The starting design was a nanobody seated against a largely helical patch on its target, a DUF1488 domain-containing protein from Burkholderiaceae. All structures and effects on binding here were a prediction model's educated guesses, and none was measured.

Target sequence: MPLPSIYLTAPMASTDSEIWFSAFGFGWGYAAYALTPDTLREHLGAADTSHRQLLLAFELNRQRILRAVALCPLPLDGERVTLLPSDL

Starting binder sequence: EVQLVESGGGLVQPGGSLTLSCAASGFTFSTYVMAWYRQAPGKKRELVAGITTDGNTVYADSVKGRFTISRDNAKNSVYLQMNSLRAEDTAVYYCAARDPYSYSTSGSSDYWGQGTLVTVSS

Predicted complex (target, then binder):
């Protein structure tokens, strides 16, 4: 079975410098996600933890992040899920 | 029409250096984030390096310290200096342009080049 069409919302930086975003798709659902500054710096190429660097790293890795989201089970409770390096 | 044309690929020995160039036309180059991606046979395309309109950069961990991305807005060009090349750097390298203010939900409206092959082999 091919993966359903899943889309990511625009990311935003939280006050704790996490990158928050959501994913959605017909036939898939909706879920909220986070990436930590350490994951963005250590695995997605950010040079530091400034919001500008974190958002750039997210944007340039959007396809990788989308694929990770598509392969994870949907969360059951609507709580924001932190993607781990092992998920990428 | 939009064009991104990569050049500078070729065969190089391990430990060698190579400079890739990407010449852009058909869009306002200075307002786009530019990036290099690569794809080895049987692997997914992966980010190598990116550079914002004002020179802020991102590098994949595997190339940090070895590769340098730069841009010249007057020449509508982006470059990738690759030093200390390794066999695992063998891939087709693609130039890409991304509008930093486009948040398309149906997929990317990025522009892509045709790619240039880099082979690192003894």
């Amino acid at each position: 079975m091919p993966l359903p069409s899943i889309y990511l919302t625009a990311p935003m930086a939280s006050t704790d410098s996490e990158i928050w975003f959501s994913a959605f798709g017909f036939g898939w659902g909706y879920a909220a996600y986070a990436l930590t500054p350490d994951t963005l710096r250590e695995h997605l190429g950010a040079a530091d933890t400034s919001h500008r660097q974190l958002l750039l790293a997210f944007e340039l890795n959007r396809q990788r992040i989308l694929r990770a989201v598509a392969l994870c089970p949907l969360p059951l409770d609507g709580e924001r899920v932190t993607l781990l390096p092992s998920d990428l | 029409e939009v064009q991104l044309v990569e050049s500078g690929g070729g065969l190089v020995q391990p430990g060698g250096s190579l400079t890739l160039s990407c010449a852009a036309s058909g869009f306002t180059f200075s307002t786009y984030v530019m990036a290099w991606y690569r794809q080895a046979p049987g692997k997914k395309r992966e980010l190598v390096a990116g550079i914002t309109t004002d020179g802020n950069t991102v590098y994949a961990d595997s190339v940090k310290g070895r590769f340098t991305i730069s841009r010249d807005n007057a020449k509508n060009s982006v470059y990738l200096q690759m030093n200390s090349l390794r066999a695992e750097d063998t891939a087709v390298y693609y130039c890409a342009a991304r509008d930093p203010y486009s948040y398309s939900t149906s997929g990317s409206s990025d522009y892509w080049g045709q790619g240039t092959l880099v082979t690192v082999s003894s």

With each chain numbered sequentially, rather than by an antibody scheme, the binder's CDR2 loop lay along target G45, R52, Q53 and L56. Its framework residues Y37 and L47 met target L60, and its K44 sat near the similarly charged target R67. From CDR3, binder R98 paired with target E59, while binder Y103 and T105 reached target Y7, A10 and F24. This design was the first reference, the best so far against which a new design was judged.

The first design carried T57->Y/R98->N. The backbone of binder T57 had hydrogen-bonded to target Q53, and R98 had formed a salt bridge with target E59. The variant was predicted to bind the target worse. It could not be placed reliably, so its contacts were unknown. Neutral asparagine cannot form a salt bridge, which offered one explanation, though either swap could have contributed.

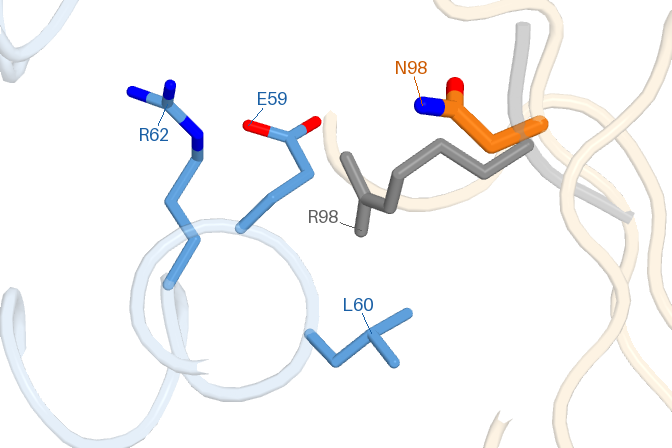
Binder R98->N laid onto the earlier pose, with the old side chain gray, the new one orange, and target E59, L60 and R62 blue. Throughout, dashed lines are the polar contacts of just the one model drawn; the text counts only contacts that most of the models share.

Next came V58->T/T105->L. Binder V58 had rested against target G45 and L56, and T105 against target Y7 and F24. This variant was predicted to engage the target less strongly than the reference did, and its position was uncertain. Threonine has nearly the shape of valine but brings a hydroxyl, which may have suited that nonpolar spot poorly. The leucine's share could not be separated.

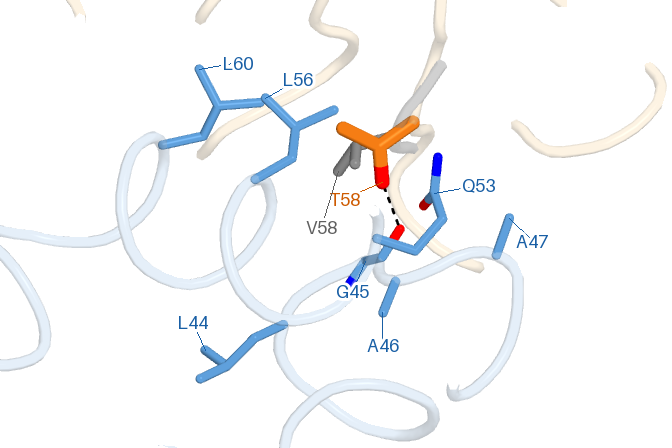
Binder V58->T among target G45, L56 and L60.

The single swap G107->N added a side chain in CDR3, where the glycine had made no lasting contact with the target. The variant was expected to bind about as strongly as the reference, which was kept. Binder N107 now leaned on target Q63, but that contact apparently added little.

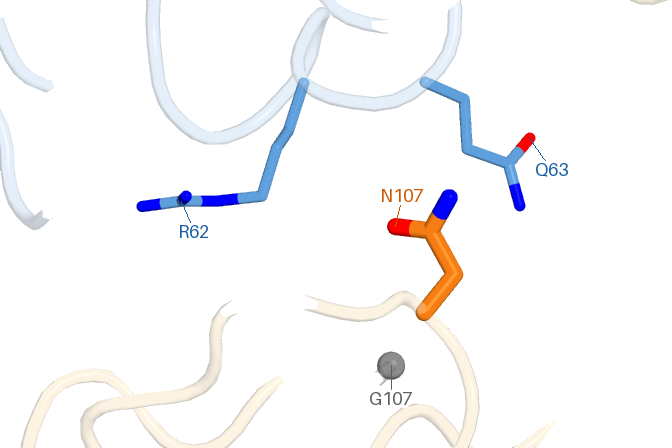
Binder G107->N beside target R62 and Q63.

D54->A/T57->R altered CDR2, where binder D54 had formed a salt bridge with target R52 and the T57 backbone had bonded to target Q53. The variant was computed to bind far worse, and no dependable pose emerged. Removing a negative charge and adding a positive one near a target arginine could have turned attraction into repulsion.

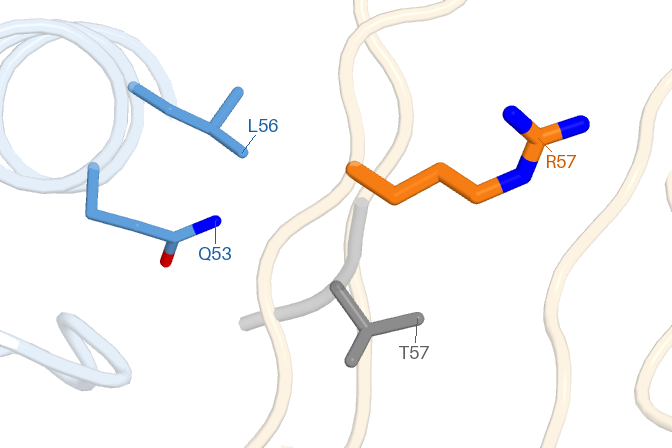
Binder T57->R near target Q53 and L56.

R98->A shortened the binder arginine that had lain against target E59 and paired with its charge. In the prediction, this variant engaged the target far less strongly than the reference did, and it found no clear seat. With only one swap involved, the result pointed to the arginine itself. Its hold on E59 seemingly outweighed any repulsion from nearby target R62.

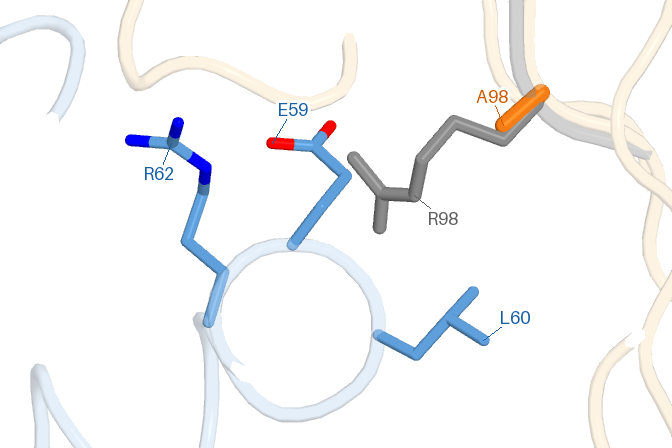
Binder R98->A laid onto the earlier pose, with target E59, L60 and R62.

In G50->Y/N56->H, the binder glycine had only grazed target L60, and the asparagine had hydrogen-bonded to target Q53. The variant was expected to bind much less strongly. Its placement was too uncertain to read. A tyrosine ring may not have fitted where glycine sat, although the histidine could also have been responsible.

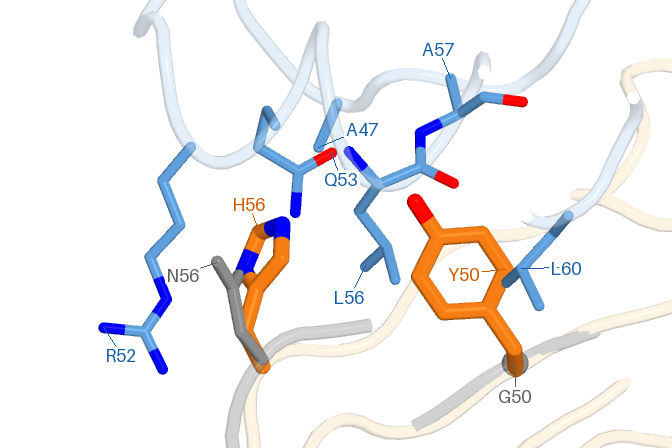
Binder G50->Y/N56->H laid onto the earlier pose, with target R52, Q53, L56 and L60.

T52->N replaced a binder threonine that had rested on target L56. This variant was predicted to bind the target better, and it became the reference. Binder N52 still touched L56, while binder V33 gained contact with target L60 and binder V58 with target A57. Binder N56 lost its hydrogen bond to target Q53. Removing threonine's branch next to the backbone may have let neighbouring residues settle closer to the nonpolar face of the helix.

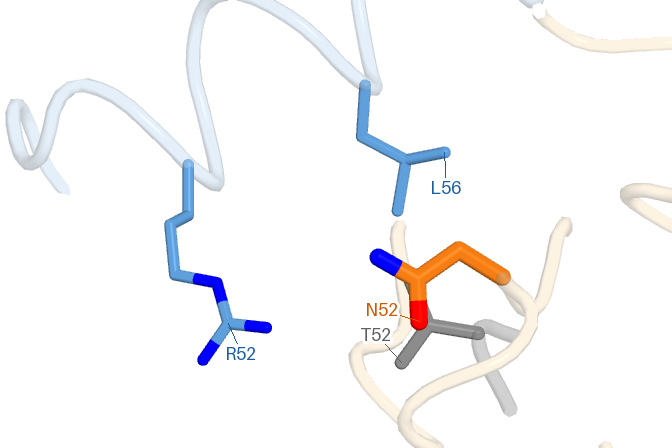
Binder T52->N next to target R52 and L56.

V33->I/G107->N followed. Binder V33 had touched target L60, and G107 had just brushed target Q63. The variant was modelled as engaging the target more strongly than the reference did, and both swaps were carried forward. Binder I33 spanned target L56 and L60, and binder N56 now lay against target R52, hydrogen-bonding to its backbone and to target Q53. Binder N107 still hardly reached Q63. Isoleucine's extra carbon was the likelier cause, since G107->N had made little difference earlier, but V33->I was not tested alone.

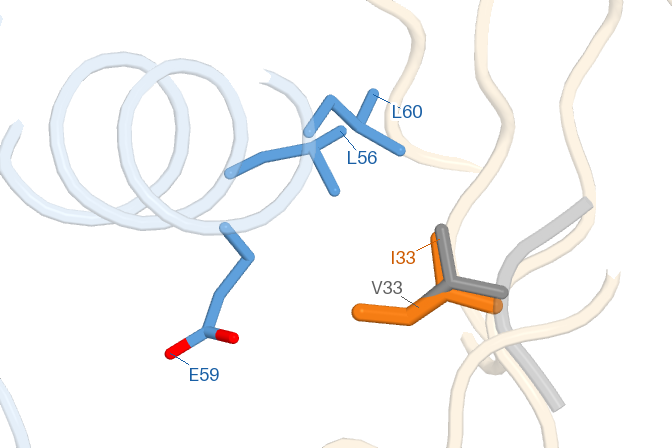
Binder V33->I facing target L56, E59 and L60.

R98->D/S106->Y changed the binder arginine that had paired with target E59 and lain against target R62, along with a serine that had no regular partner. The variant was computed to bind far less strongly, and the model could not settle on a pose. Aspartate would have faced E59 with a like charge, a plausible cause, though the tyrosine's effect remained unknown.

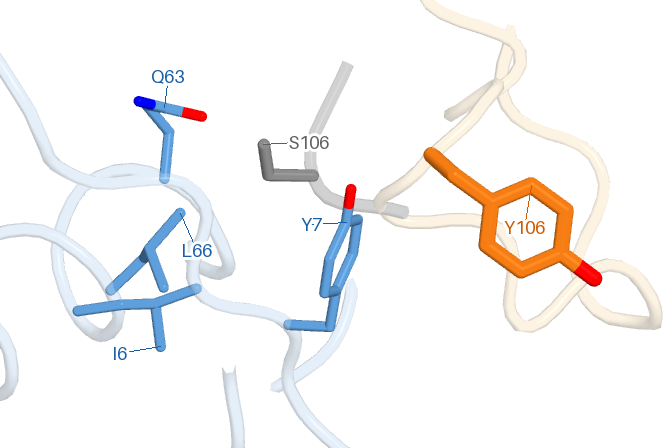
Binder S106->Y laid onto the earlier pose, with target I6, Y7, Q63 and L66.

In V58->M/T105->L, the binder valine had nestled among target G45, L56, A57 and L60, while the threonine had skimmed target Y7. The variant was expected to bind the target far worse. Binder M58 kept the same neighbours, L105 made no consistent contact, and binder N56 came away from target L56. These small changes did not explain so large a drop, although methionine may have crowded a space sized for valine.

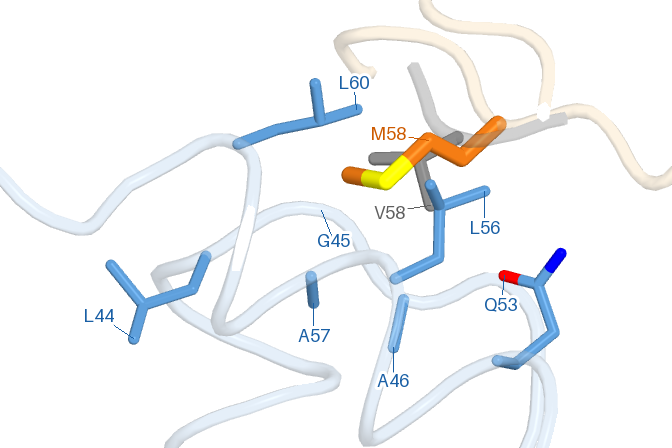
Binder V58->M among target G45, L56, A57 and L60.

R98->G/Y103->S removed two large CDR3 side chains, the partner of target E59 and a ring that had rested on target A10. This variant was predicted to engage the target far less strongly than the reference did. No trustworthy pose resulted. Loss of the salt bridge again fitted the outcome, perhaps compounded by a floppier loop or the missing ring.

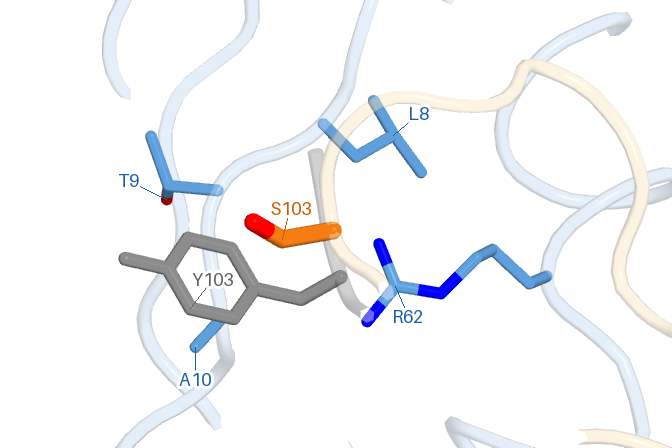
Binder Y103->S near target L8, T9, A10 and R62.

R98->D/S106->M reversed the binder charge facing target E59 and put methionine in place of the unengaged serine. The variant was modelled as binding much less strongly, with no well-defined placement. Two different residues at binder position 106 had now accompanied the same result, which cast suspicion on the shared aspartate.

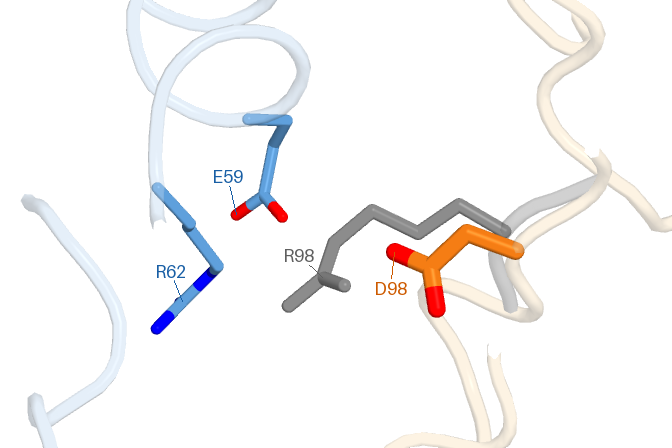
Binder R98->D laid onto the earlier pose, with target E59 and R62.

S104->Y/N107->L replaced binder residues that had only lightly touched target Y7 and Q63, respectively. The variant was predicted to bind about equally well, and the reference stayed. Binder Y104 lay against target Y7 and F24, while L107 had no stable partner. Either the new aromatic contact was worth little, or losing the asparagine offset it.

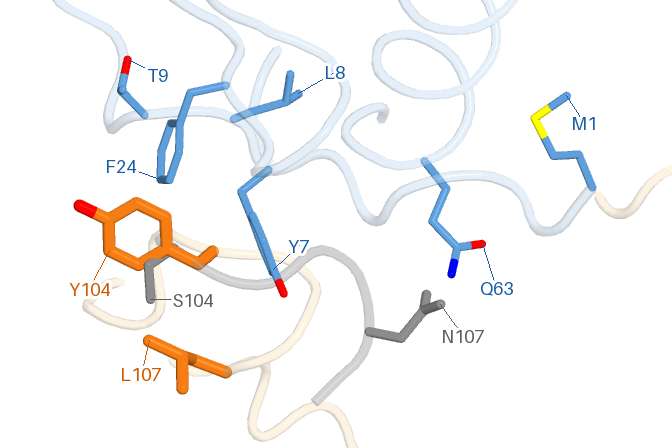
Binder S104->Y/N107->L with target Y7, F24 and Q63.

D54->Y exchanged the binder aspartate that had paired with target R52 for an uncharged ring. As computed, the variant engaged the target less strongly than the reference did. Binder Y54 found no lasting contact. Binder N56 gained a hydrogen bond to target R52 but lost those to that residue's backbone and to target Q53, as well as its contact with target L56. Binder R98 drew against target E59, which apparently could not make up for the missing salt bridge.

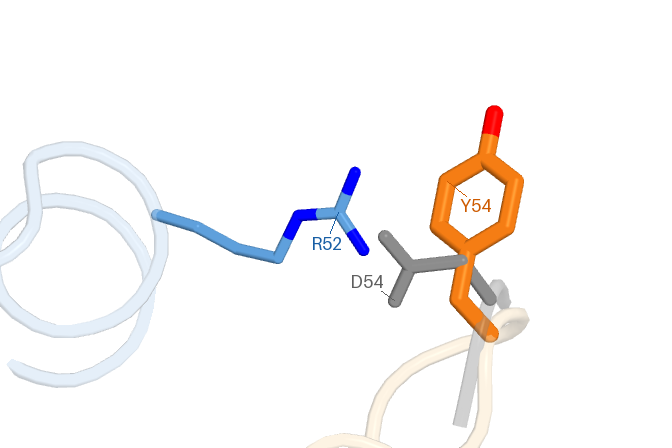
Binder D54->Y opposite target R52.

N56->S/S104->A trimmed two side chains. Binder N56 had touched target R52 and L56 and hydrogen-bonded to the R52 backbone and to target Q53, while binder S104 had grazed target Y7. The variant was expected to bind about as strongly as the reference and was not adopted. Binder S56 scarcely reached the old partners, A104 met target T9, and R98 moved against target E59. The asparagine's bonds may have mattered less than they appeared to, or the new contacts compensated.

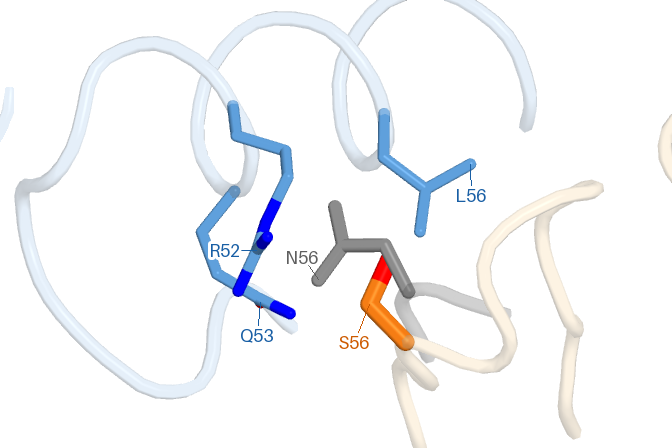
Binder N56->S beside target R52, Q53 and L56.

In T105->M/S108->D, the binder threonine had only brushed target Y7, and the serine had lacked a steady partner. The variant was predicted to bind the target better and became the reference. Binder M105 lay on target T9 and F24, while D108 just reached target Q63. Binder N107 gained hydrogen bonds to the backbone of target L8 and, through its own backbone, to Q63. Binder V58 lost contact with target L60, and Y103 with target A10. A flexible, nonpolar methionine may have anchored CDR3 where N107 could bond, but the aspartate could also have shaped the loop.

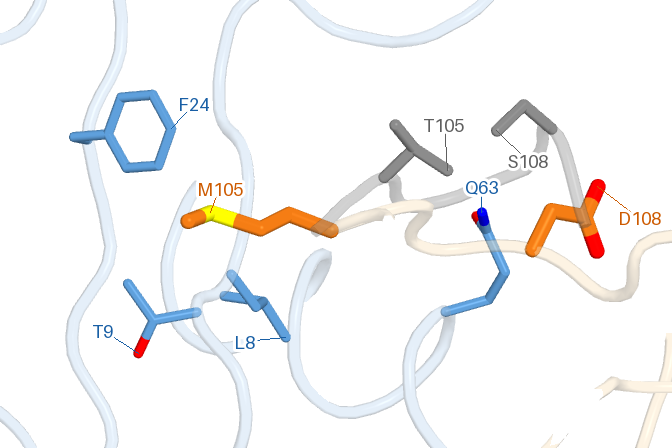
Binder T105->M/S108->D with target L8, T9, F24 and Q63, the old binder laid onto the new pose.

N52->R/V58->F enlarged two binder residues. The asparagine had touched target L56, and the valine target G45, L56 and A57. This variant was expected to engage the target far less strongly than the reference did, and it could not be positioned with confidence. Either bulky side chain might have pushed CDR2 off the helix, and the new arginine might also have been repelled by the target's own R52.

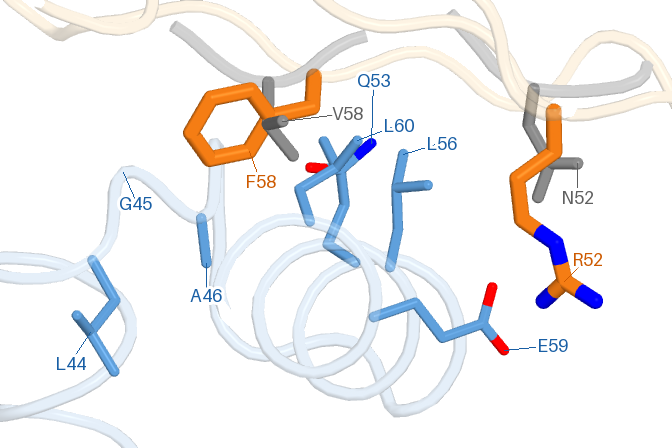
Binder N52->R/V58->F with target G45, Q53, L56 and L60.

N107->Q lengthened a side chain by one carbon. Binder N107 had hydrogen-bonded to the backbone of target I6 and L8, rested on target L8 and L66, and bonded through its backbone to target Q63. The variant was predicted to bind less strongly. Binder Q107 merely grazed Q63, although Y103 regained target A10. Because the amide group was retained, its reach seemed to be what mattered.

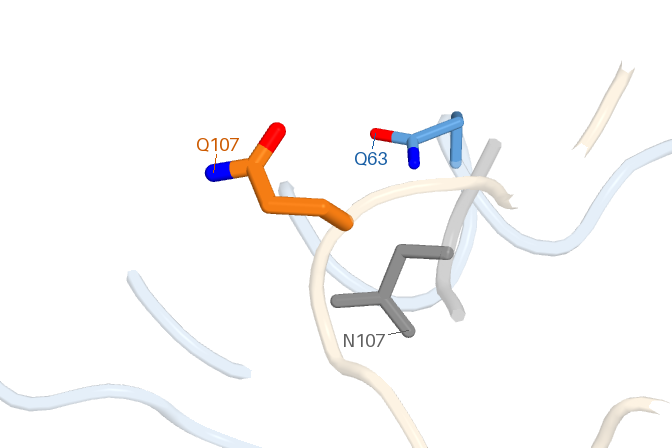
Binder N107->Q near target Q63, the old binder laid onto the new pose.

N107->L put a nonpolar side chain of similar size in place of the same asparagine, with its bonds to target I6, L8 and Q63. The variant was computed to bind the target worse. Binder L107 made only glancing contact with target R62, presumably because its side chain could not hydrogen-bond. The same swap had been tolerated alongside S104->Y, when N107 had no such bonds to lose.

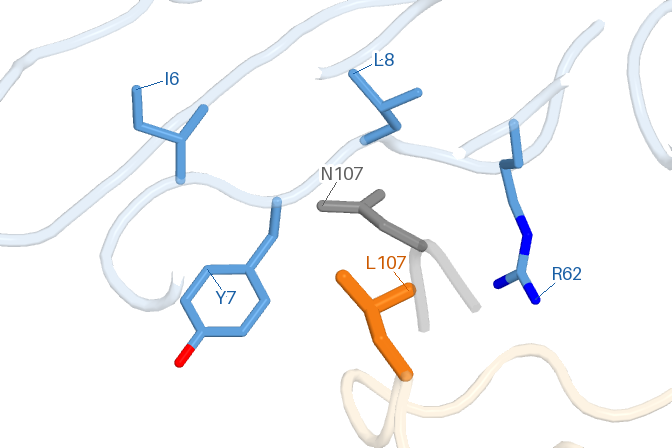
Binder N107->L with target I6, Y7, L8 and R62, the old binder laid onto the new pose.

The best design overall carried V33->I/T52->N/T105->M/G107->N/S108->D. Its interface was modelled with confidence, and it was predicted to bind far better than the start.

Final binder sequence: EVQLVESGGGLVQPGGSLTLSCAASGFTFSTYIMAWYRQAPGKKRELVAGINTDGNTVYADSVKGRFTISRDNAKNSVYLQMNSLRAEDTAVYYCAARDPYSYSMSNDSDYWGQGTLVTVSS

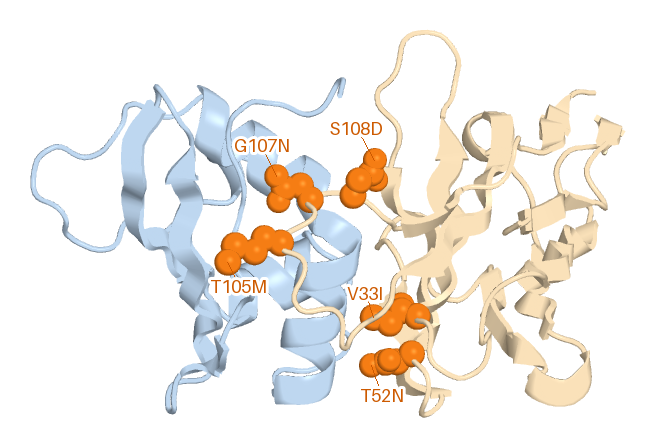
The whole final complex, with the target pale blue, the binder pale orange, and side chains that differ from the start as orange spheres.

Taken together, the predictions favored a binder that covered the target's nonpolar L56, A57 and L60 with modestly sized side chains: isoleucine at 33, asparagine at 52 and valine at 58. Binder Y37, L47, T57 and Y59 added contacts nearby, though none was tested alone. Around that patch the predictions favored complementary charges, above all binder R98 for target E59, and also binder D54 for target R52. In CDR3 they favored M105 against target T9 and F24, introduced together with D108, and in that setting an asparagine at 107 to bond with the target backbone. Binder positions 56 and 104 looked more forgiving. The changes to avoid were replacing R98, giving up the acid at 54, and lengthening N107 or making it nonpolar once it was engaged. On the weaker evidence of paired swaps, the predictions also disfavored bulk at binder positions 50, 52 and 57, and anything larger or more polar than valine at 58.